# Minibinder mutations at a helical site on endoribonuclease L-PSP

The site on endoribonuclease L-PSP from Pseudomonadota posed a mixed chemical problem. A binder had to cover a helical surface rich in alanine and glycine, which offer little side chain to grip, while accommodating the charged and polar groups around them.

Target sequence: MSIKRFNSNSRLSGAVTFGELVFLSGQVPGDSRDAAGQTAEVLAKIDGLLAEAGSDKDHLLSATIYLSDIGRDFAAMNEVWSQWLSPDMAPTRTTLQAQLARPEVLVEITVIATRR

Starting binder sequence: GSSRSRSFTRTLPVGGYTFSALLFPSGGRMRLAFAPYSRRTRDHLLRIFTIDLFPARRFVDDNVRRFERIARTRRFQRELVRRADAQ

In silico complex, binder last:
Amino acid sequence: MSIKRFNSNSRLSGAVTFGELVFLSGQVPGDSRDAAGQTAEVLAKIDGLLAEAGSDKDHLLSATIYLSDIGRDFAAMNEVWSQWLSPDMAPTRTTLQAQLARPEVLVEITVIATRR
Amino acid sequence: GSSRSRSFTRTLPVGGYTFSALLFPSGGRMRLAFAPYSRRTRDHLLRIFTIDLFPARRFVDDNVRRFERIARTRRFQRELVRRADAQ
Repeated sequence: MSIKRFNSNSRLSGAVTFGELVFLSGQVPGDSRDAAGQTAEVLAKIDGLLAEAGSDKDHLLSATIYLSDIGRDFAAMNEVWSQWLSPDMAPTRTTLQAQLARPEVLVEITVIATRR
Repeated sequence: GSSRSRSFTRTLPVGGYTFSALLFPSGGRMRLAFAPYSRRTRDHLLRIFTIDLFPARRFVDDNVRRFERIARTRRFQRELVRRADAQ
């Protein structure tokens, strides 16, 4: 099995495949100021990276969701996340609070998937 | 009744980009988060954008139909490309 890397720079790859496995770096949002918008931005990035790696959201295995303020933002994040998933296709999931790279970043998500 | 306003996704090939688009209701409006992805464009050079589109309708099918009309317009497509190019 070979390792393939996508969207790489000197510090990280956006996605890495090894055999059937696909690993994404944690994805951070764009310009949105609220948790619902930031979650949607992160999920749009994940859709694109999965597609480039030969996968999609129906092949997720595991997700880790980081919130800067879980008490404030869990419900808004979870609404967008749950609606993004196809029925019966939810991965394993961990959600936790963490200090993220900048104060305006409310949501970061990393996933592991399998190829189609 | 019918399904309430919900999110939905689309893949939009426009210009030299392919966009992952997530449409979602928030604050009484349908909002669009989009991420361009293209083998010609390095990921760290492209900004991810959210824009407000229109007041959210009660039922998802109404929101889908309205978005699909907007997505066909030249003005919307030029806006997507303009934002993806602006780095």

All structures and effects on binding came from computational prediction, and none was measured. The 87-residue binder initially laid its strands across the target helix carrying A40, E41, A44 and K45. Each round mutated the parent sequence, meaning the best design up to that point. Residues below belong to the binder unless assigned to the target.

## Round 1: L22Y

L22Y scored below the parent sequence and was dropped. On strand 2, leucine had rested against target A40, L43 and W84, whereas the tyrosine variant could not be placed reliably. A larger ring with a polar tip probably suited this nonpolar patch poorly.

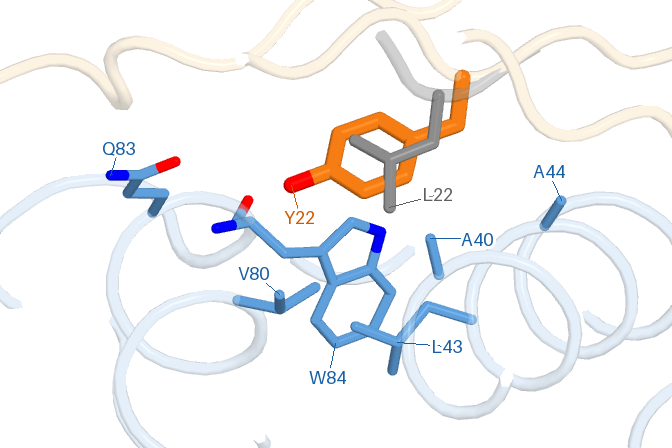
L22Y is shown near target A40, L43 and W84, with the old side chain gray, the new one orange and target residues blue. Each close-up shows one of several predicted models, with close polar atoms joined by dashes; some don't hold up in repeat predictions, and the text doesn't count them.

## Round 2: F34A

With F34A, computed binding went up sharply, and the mutation was kept. This strand 3 phenylalanine had only grazed target A44, and alanine made no persistent contact. Packing of S20 against target A44 and Y37 against target G48 also disappeared. The contacts did not explain the gain, although removing bulk may have let the sheet settle better.

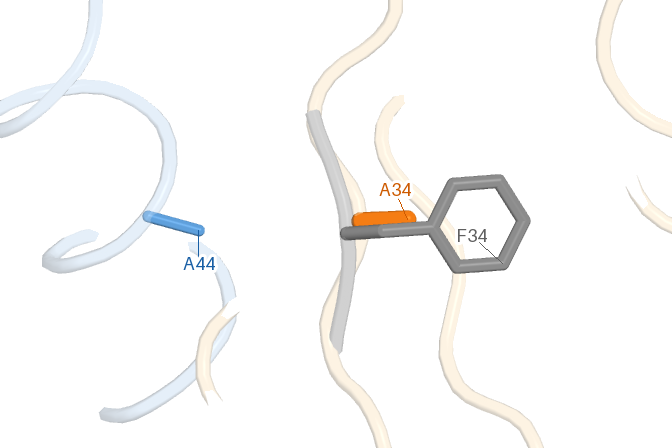
F34A is shown beside target A44.

## Round 3: L46P+I48A

L46P+I48A came out ahead in the prediction and was carried forward. Loop position 46, previously unengaged, gained a backbone hydrogen bond to target K45. A48 still lay against target E41 and K45 but lost the backbone bond to target D31. Proline may have stiffened the loop usefully, though neither mutation was tested alone.

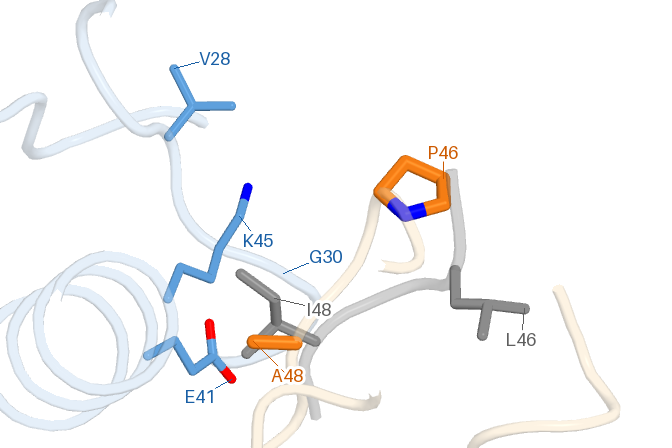
L46P+I48A is shown with target G30, E41 and K45.

## Round 4: D43R

The modelled interface improved with D43R, which joined the parent sequence. This strand 4 position exchanged a hydrogen bond to target N7 for one to the backbone of target S8, perhaps through arginine's longer reach. The H44 backbone now bonded to target N7, and S7 switched from target K57 to target Q83.

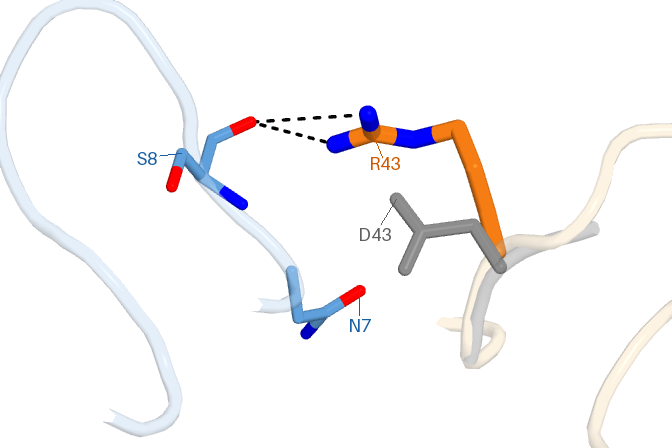
D43R is shown with target N7 and S8.

## Round 5: A33L+A35L

A33L+A35L ranked far lower and was discarded. On strand 3, A33 had fitted against target A40 and E41, and A35 against target A44 and K45. The variant had no dependable binding arrangement, suggesting that one or both leucines held the sheet away from the helix.

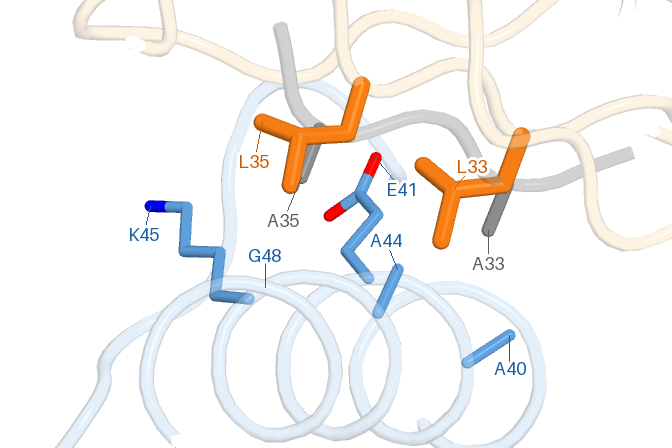
A33L+A35L is shown with target A40, E41, A44 and K45.

## Round 6: L22E

Computed binding went down steeply with L22E, so leucine stayed. Its packing against target A40, L43 and W84 gave way to an uncertain placement of the binder. Burying a carboxylate among these nonpolar residues was probably too costly.

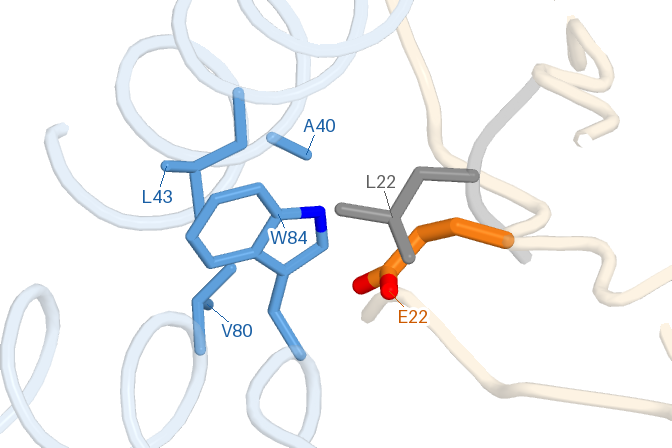
L22E is shown with target A40, L43, V80 and W84.

## Round 7: F49I

F49I scored level with the parent sequence and was not adopted. Either side chain on strand 5 only brushed target D31 and E41. Hydrogen bonding to target Q83 passed from S7 to S3 and R4, and L22 lost contact with target L43, with no evident net effect.

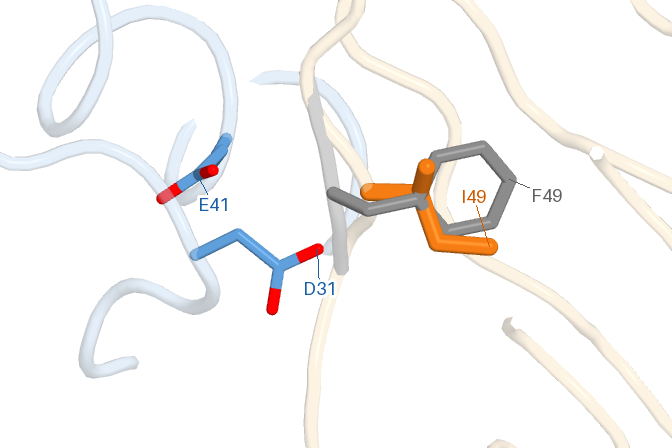
F49I is shown beside target D31 and E41.

## Round 8: R6F+F24W

R6F+F24W came out far behind in the prediction and was dropped. Loop residue R6 had scarcely reached target Q83, while F24 on strand 2 had covered target A36, G37 and A40. The variant's position was unreliable. Tryptophan may have been too large for that close fit, but R6F could also have contributed.

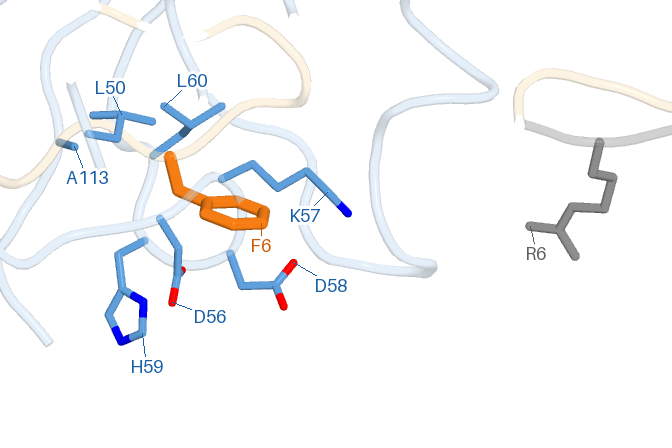
R6F is shown near target D56, K57 and D58, with the variant superimposed on the pose of the parent sequence.

## Round 9: T9S

Computed binding was essentially unchanged by T9S, and threonine remained. Both residues on strand 1 made only marginal contact with target D47, K57 and W84, so the methyl group appeared to matter little.

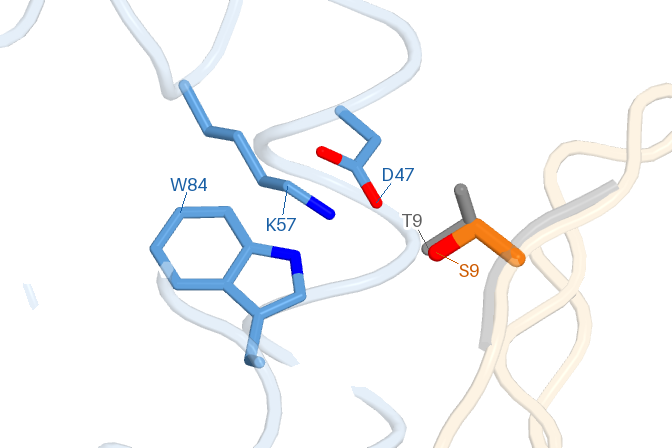
T9S is shown with target D47, K57 and W84.

## Round 10: A34Q

A34Q ranked lower and was set aside. Like alanine, glutamine hardly met target A44. T9 gained a hydrogen bond to target K57, but S7 lost its bonds to target Q83 and H44 its bond to target N7. Added bulk may have shifted the sheet.

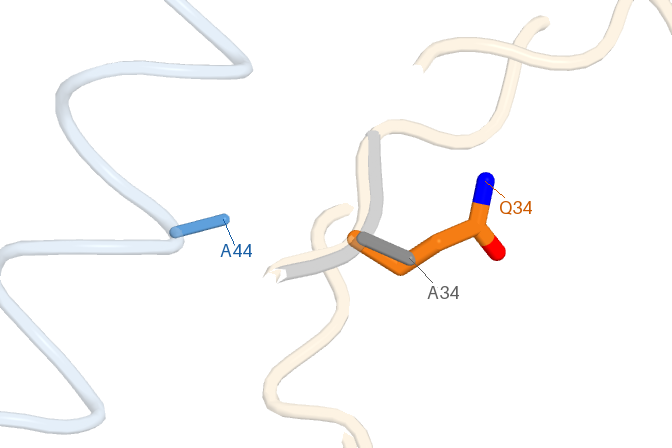
A34Q is shown beside target A44.

## Round 11: R83L

The modelled interface deteriorated with R83L, and arginine was retained. From helix 2 it had formed a salt bridge to target D31, whereas leucine found no lasting partner. The T50 backbone bond to target D31 also vanished, suggesting that the charge pair helped secure this acidic loop.

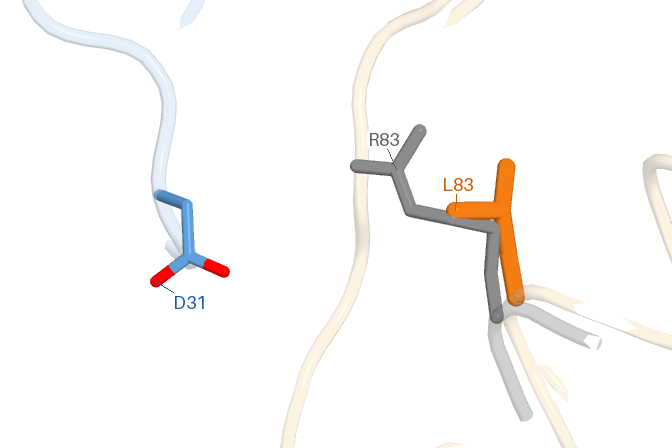
R83L is shown beside target D31.

## Round 12: R43H+A48N

R43H+A48N scored far below the parent sequence and was rejected. H43 leaned on target N7 instead of bonding to target S8. N48 hydrogen-bonded to the backbone of target E41 but left target K45, which also lost its bond from P46. The new contacts apparently did not compensate, though each mutation's share was unresolved.

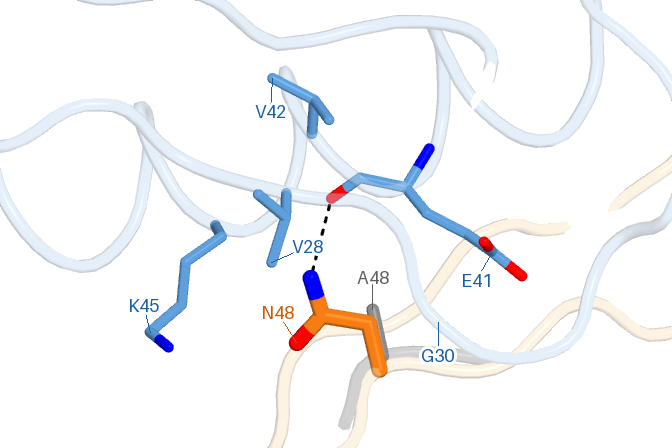
A48N is shown with target G30, E41 and K45.

## Round 13: R31I

R31I sent computed binding down sharply and was not kept. On strand 3, arginine had paired with target D34, while isoleucine made no sustained contact. T50 lost its hydrogen bonds to target D31 and E41. A new salt bridge from R47 to target D31 evidently fell short of replacing these polar anchors.

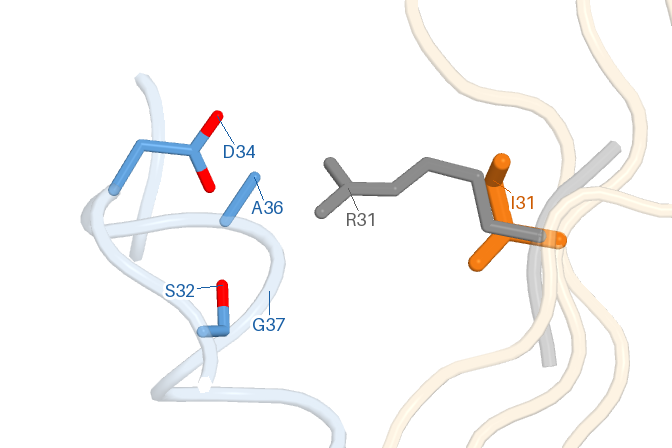
R31I is shown with target S32 and D34.

## Round 14: L22F+A34K

L22F+A34K ranked much lower, leaving the parent sequence in place. F22 still touched target A40 and W84 but traded target L43 for V80, and K34, like alanine, only skimmed target A44. F24 lost contact with target G37. Either enlargement could have disturbed the fit.

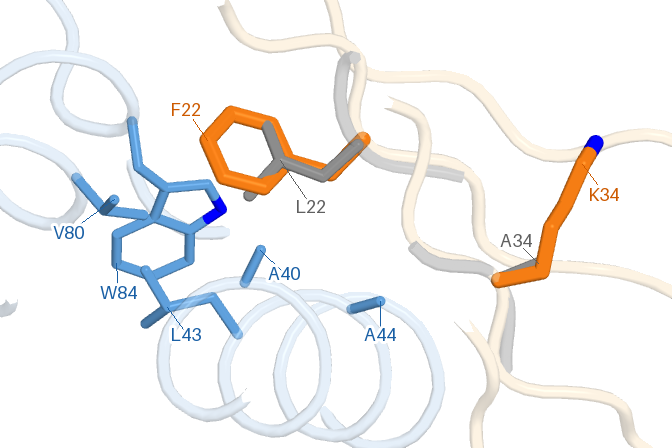
L22F+A34K is shown with target A40, L43, A44, V80 and W84.

## Round 15: S38D+A48T

S38D+A48T came out behind in the prediction and was dropped. Position 38 on strand 3 had no regular target partner before or after. T48 kept the packing against target E41 and K45 and added hydrogen bonds to the target backbone at G30 and D31, while H44 lost its bond to target N7. These contacts did not clearly explain the decline.

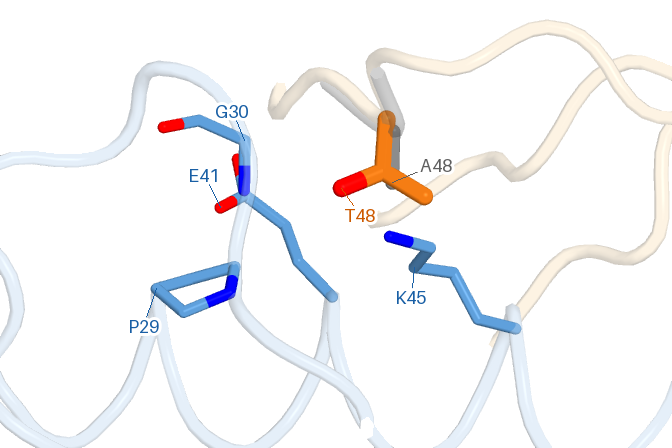
A48T is shown with target G30, E41 and K45.

## Round 16: P25A+F49K

With P25A+F49K, the modelled interface deteriorated greatly, and neither mutation was kept. Both positions had been peripheral, but A25 now made a backbone hydrogen bond to target Q83 and K49 a salt bridge to target D31. However, H44 left target N7, and S7 lost its backbone bond to target Q83. Removing proline from strand 2 or adding the charge may have displaced the binder.

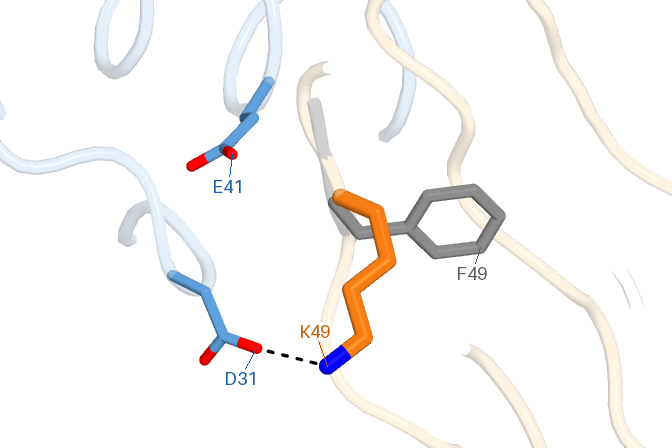
F49K is shown with target D31 and E41.

## Round 17: H44F+A48V

H44F+A48V scored below the parent sequence and was discarded. On strand 4, phenylalanine preserved histidine's packing against target N7, G48 and L49 and added target K45, but could not hydrogen-bond to target E52. V48 additionally reached target P29, while P46 lost its bond to target K45. The polar losses may have outweighed the extra packing.

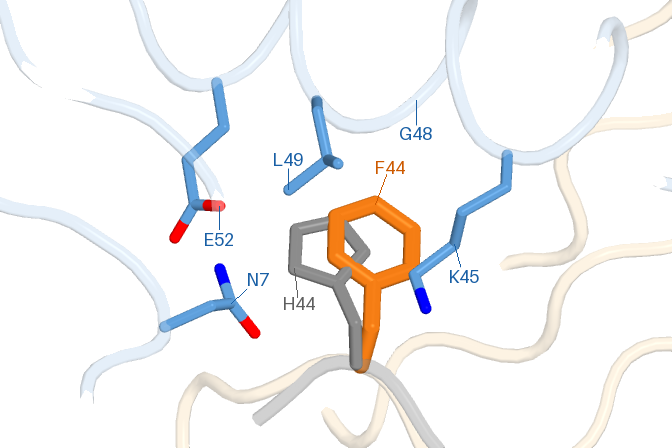
H44F is shown with target N7, K45, G48, L49 and E52.

## Round 18: S5Y

S5Y ranked about even and was not carried forward. Serine in this loop had grazed target Q83, and tyrosine bonded to it through its backbone, an interaction that brought no clear predicted benefit.

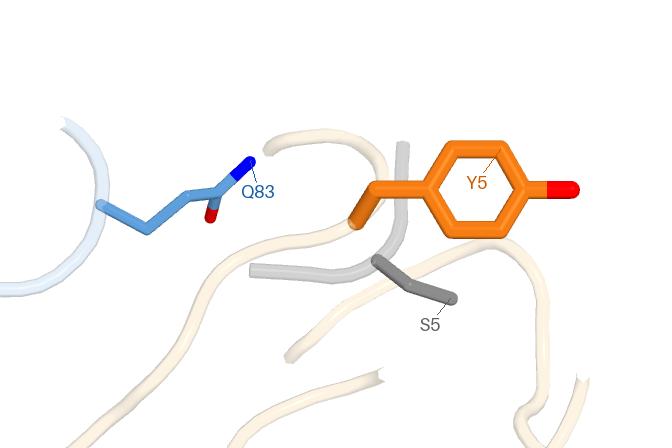
S5Y is shown beside target Q83.

## Round 19: F49W

Computed binding held steady with F49W, so phenylalanine stayed. The larger ring likewise only skirted target D31 and E41. T50 gained packing against target E41, possibly offsetting the loss of the T50 and R83 links to target D31.

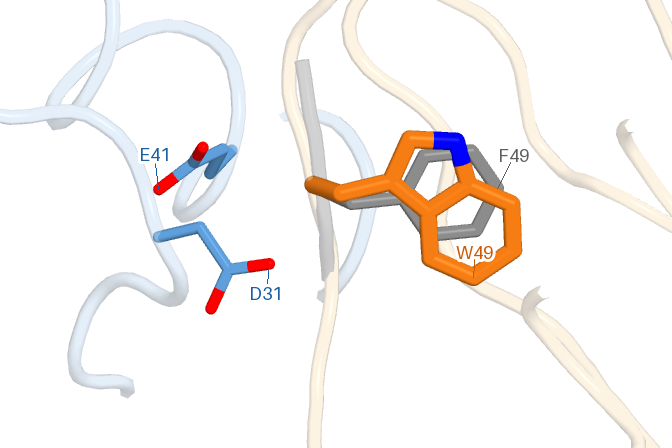
F49W is shown with target D31 and E41.

## The combination F34A+D43R+L46P+I48A

The best design carried F34A+D43R+L46P+I48A and scored far above the start, with a confidently predicted interface.

Final binder sequence: GSSRSRSFTRTLPVGGYTFSALLFPSGGRMRLAAAPYSRRTRRHLPRAFTIDLFPARRFVDDNVRRFERIARTRRFQRELVRRADAQ

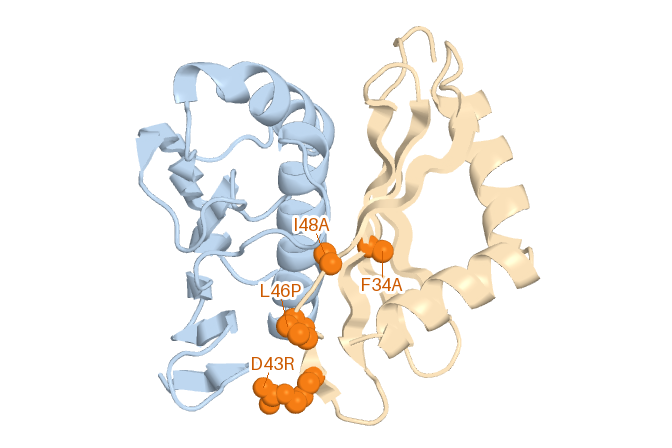
The final complex is shown with the target pale blue, the binder pale orange and the side chains of F34A+D43R+L46P+I48A as orange spheres.

The predictions favored a close-fitting nonpolar center: L22 against target A40, L43 and W84, F24 over target A36, G37 and A40, and small A33 and A35 against the helix. Position 34 did best as alanine despite making little contact. P46 with A48 suited the loop beside target E41 and K45, although position 48 was never varied alone.

Around this center, the favored side chains were complementary in charge or able to form hydrogen bonds. R31 and R83 paired with target D34 and D31, respectively, R43 reached the backbone of target S8, and H44 engaged target N7 and E52. S7 bonded to target Q83, and T50 to target D31 and E41. Positions 5, 9 and 49 tolerated the uncharged replacements tried.

The predictions argued against tyrosine or glutamate at 22, larger residues at 34, and aliphatic replacements for R31 or R83. Paired mutations also cautioned against added bulk at 24, 33 and 35, and against gaining new contacts at the expense of existing hydrogen bonds.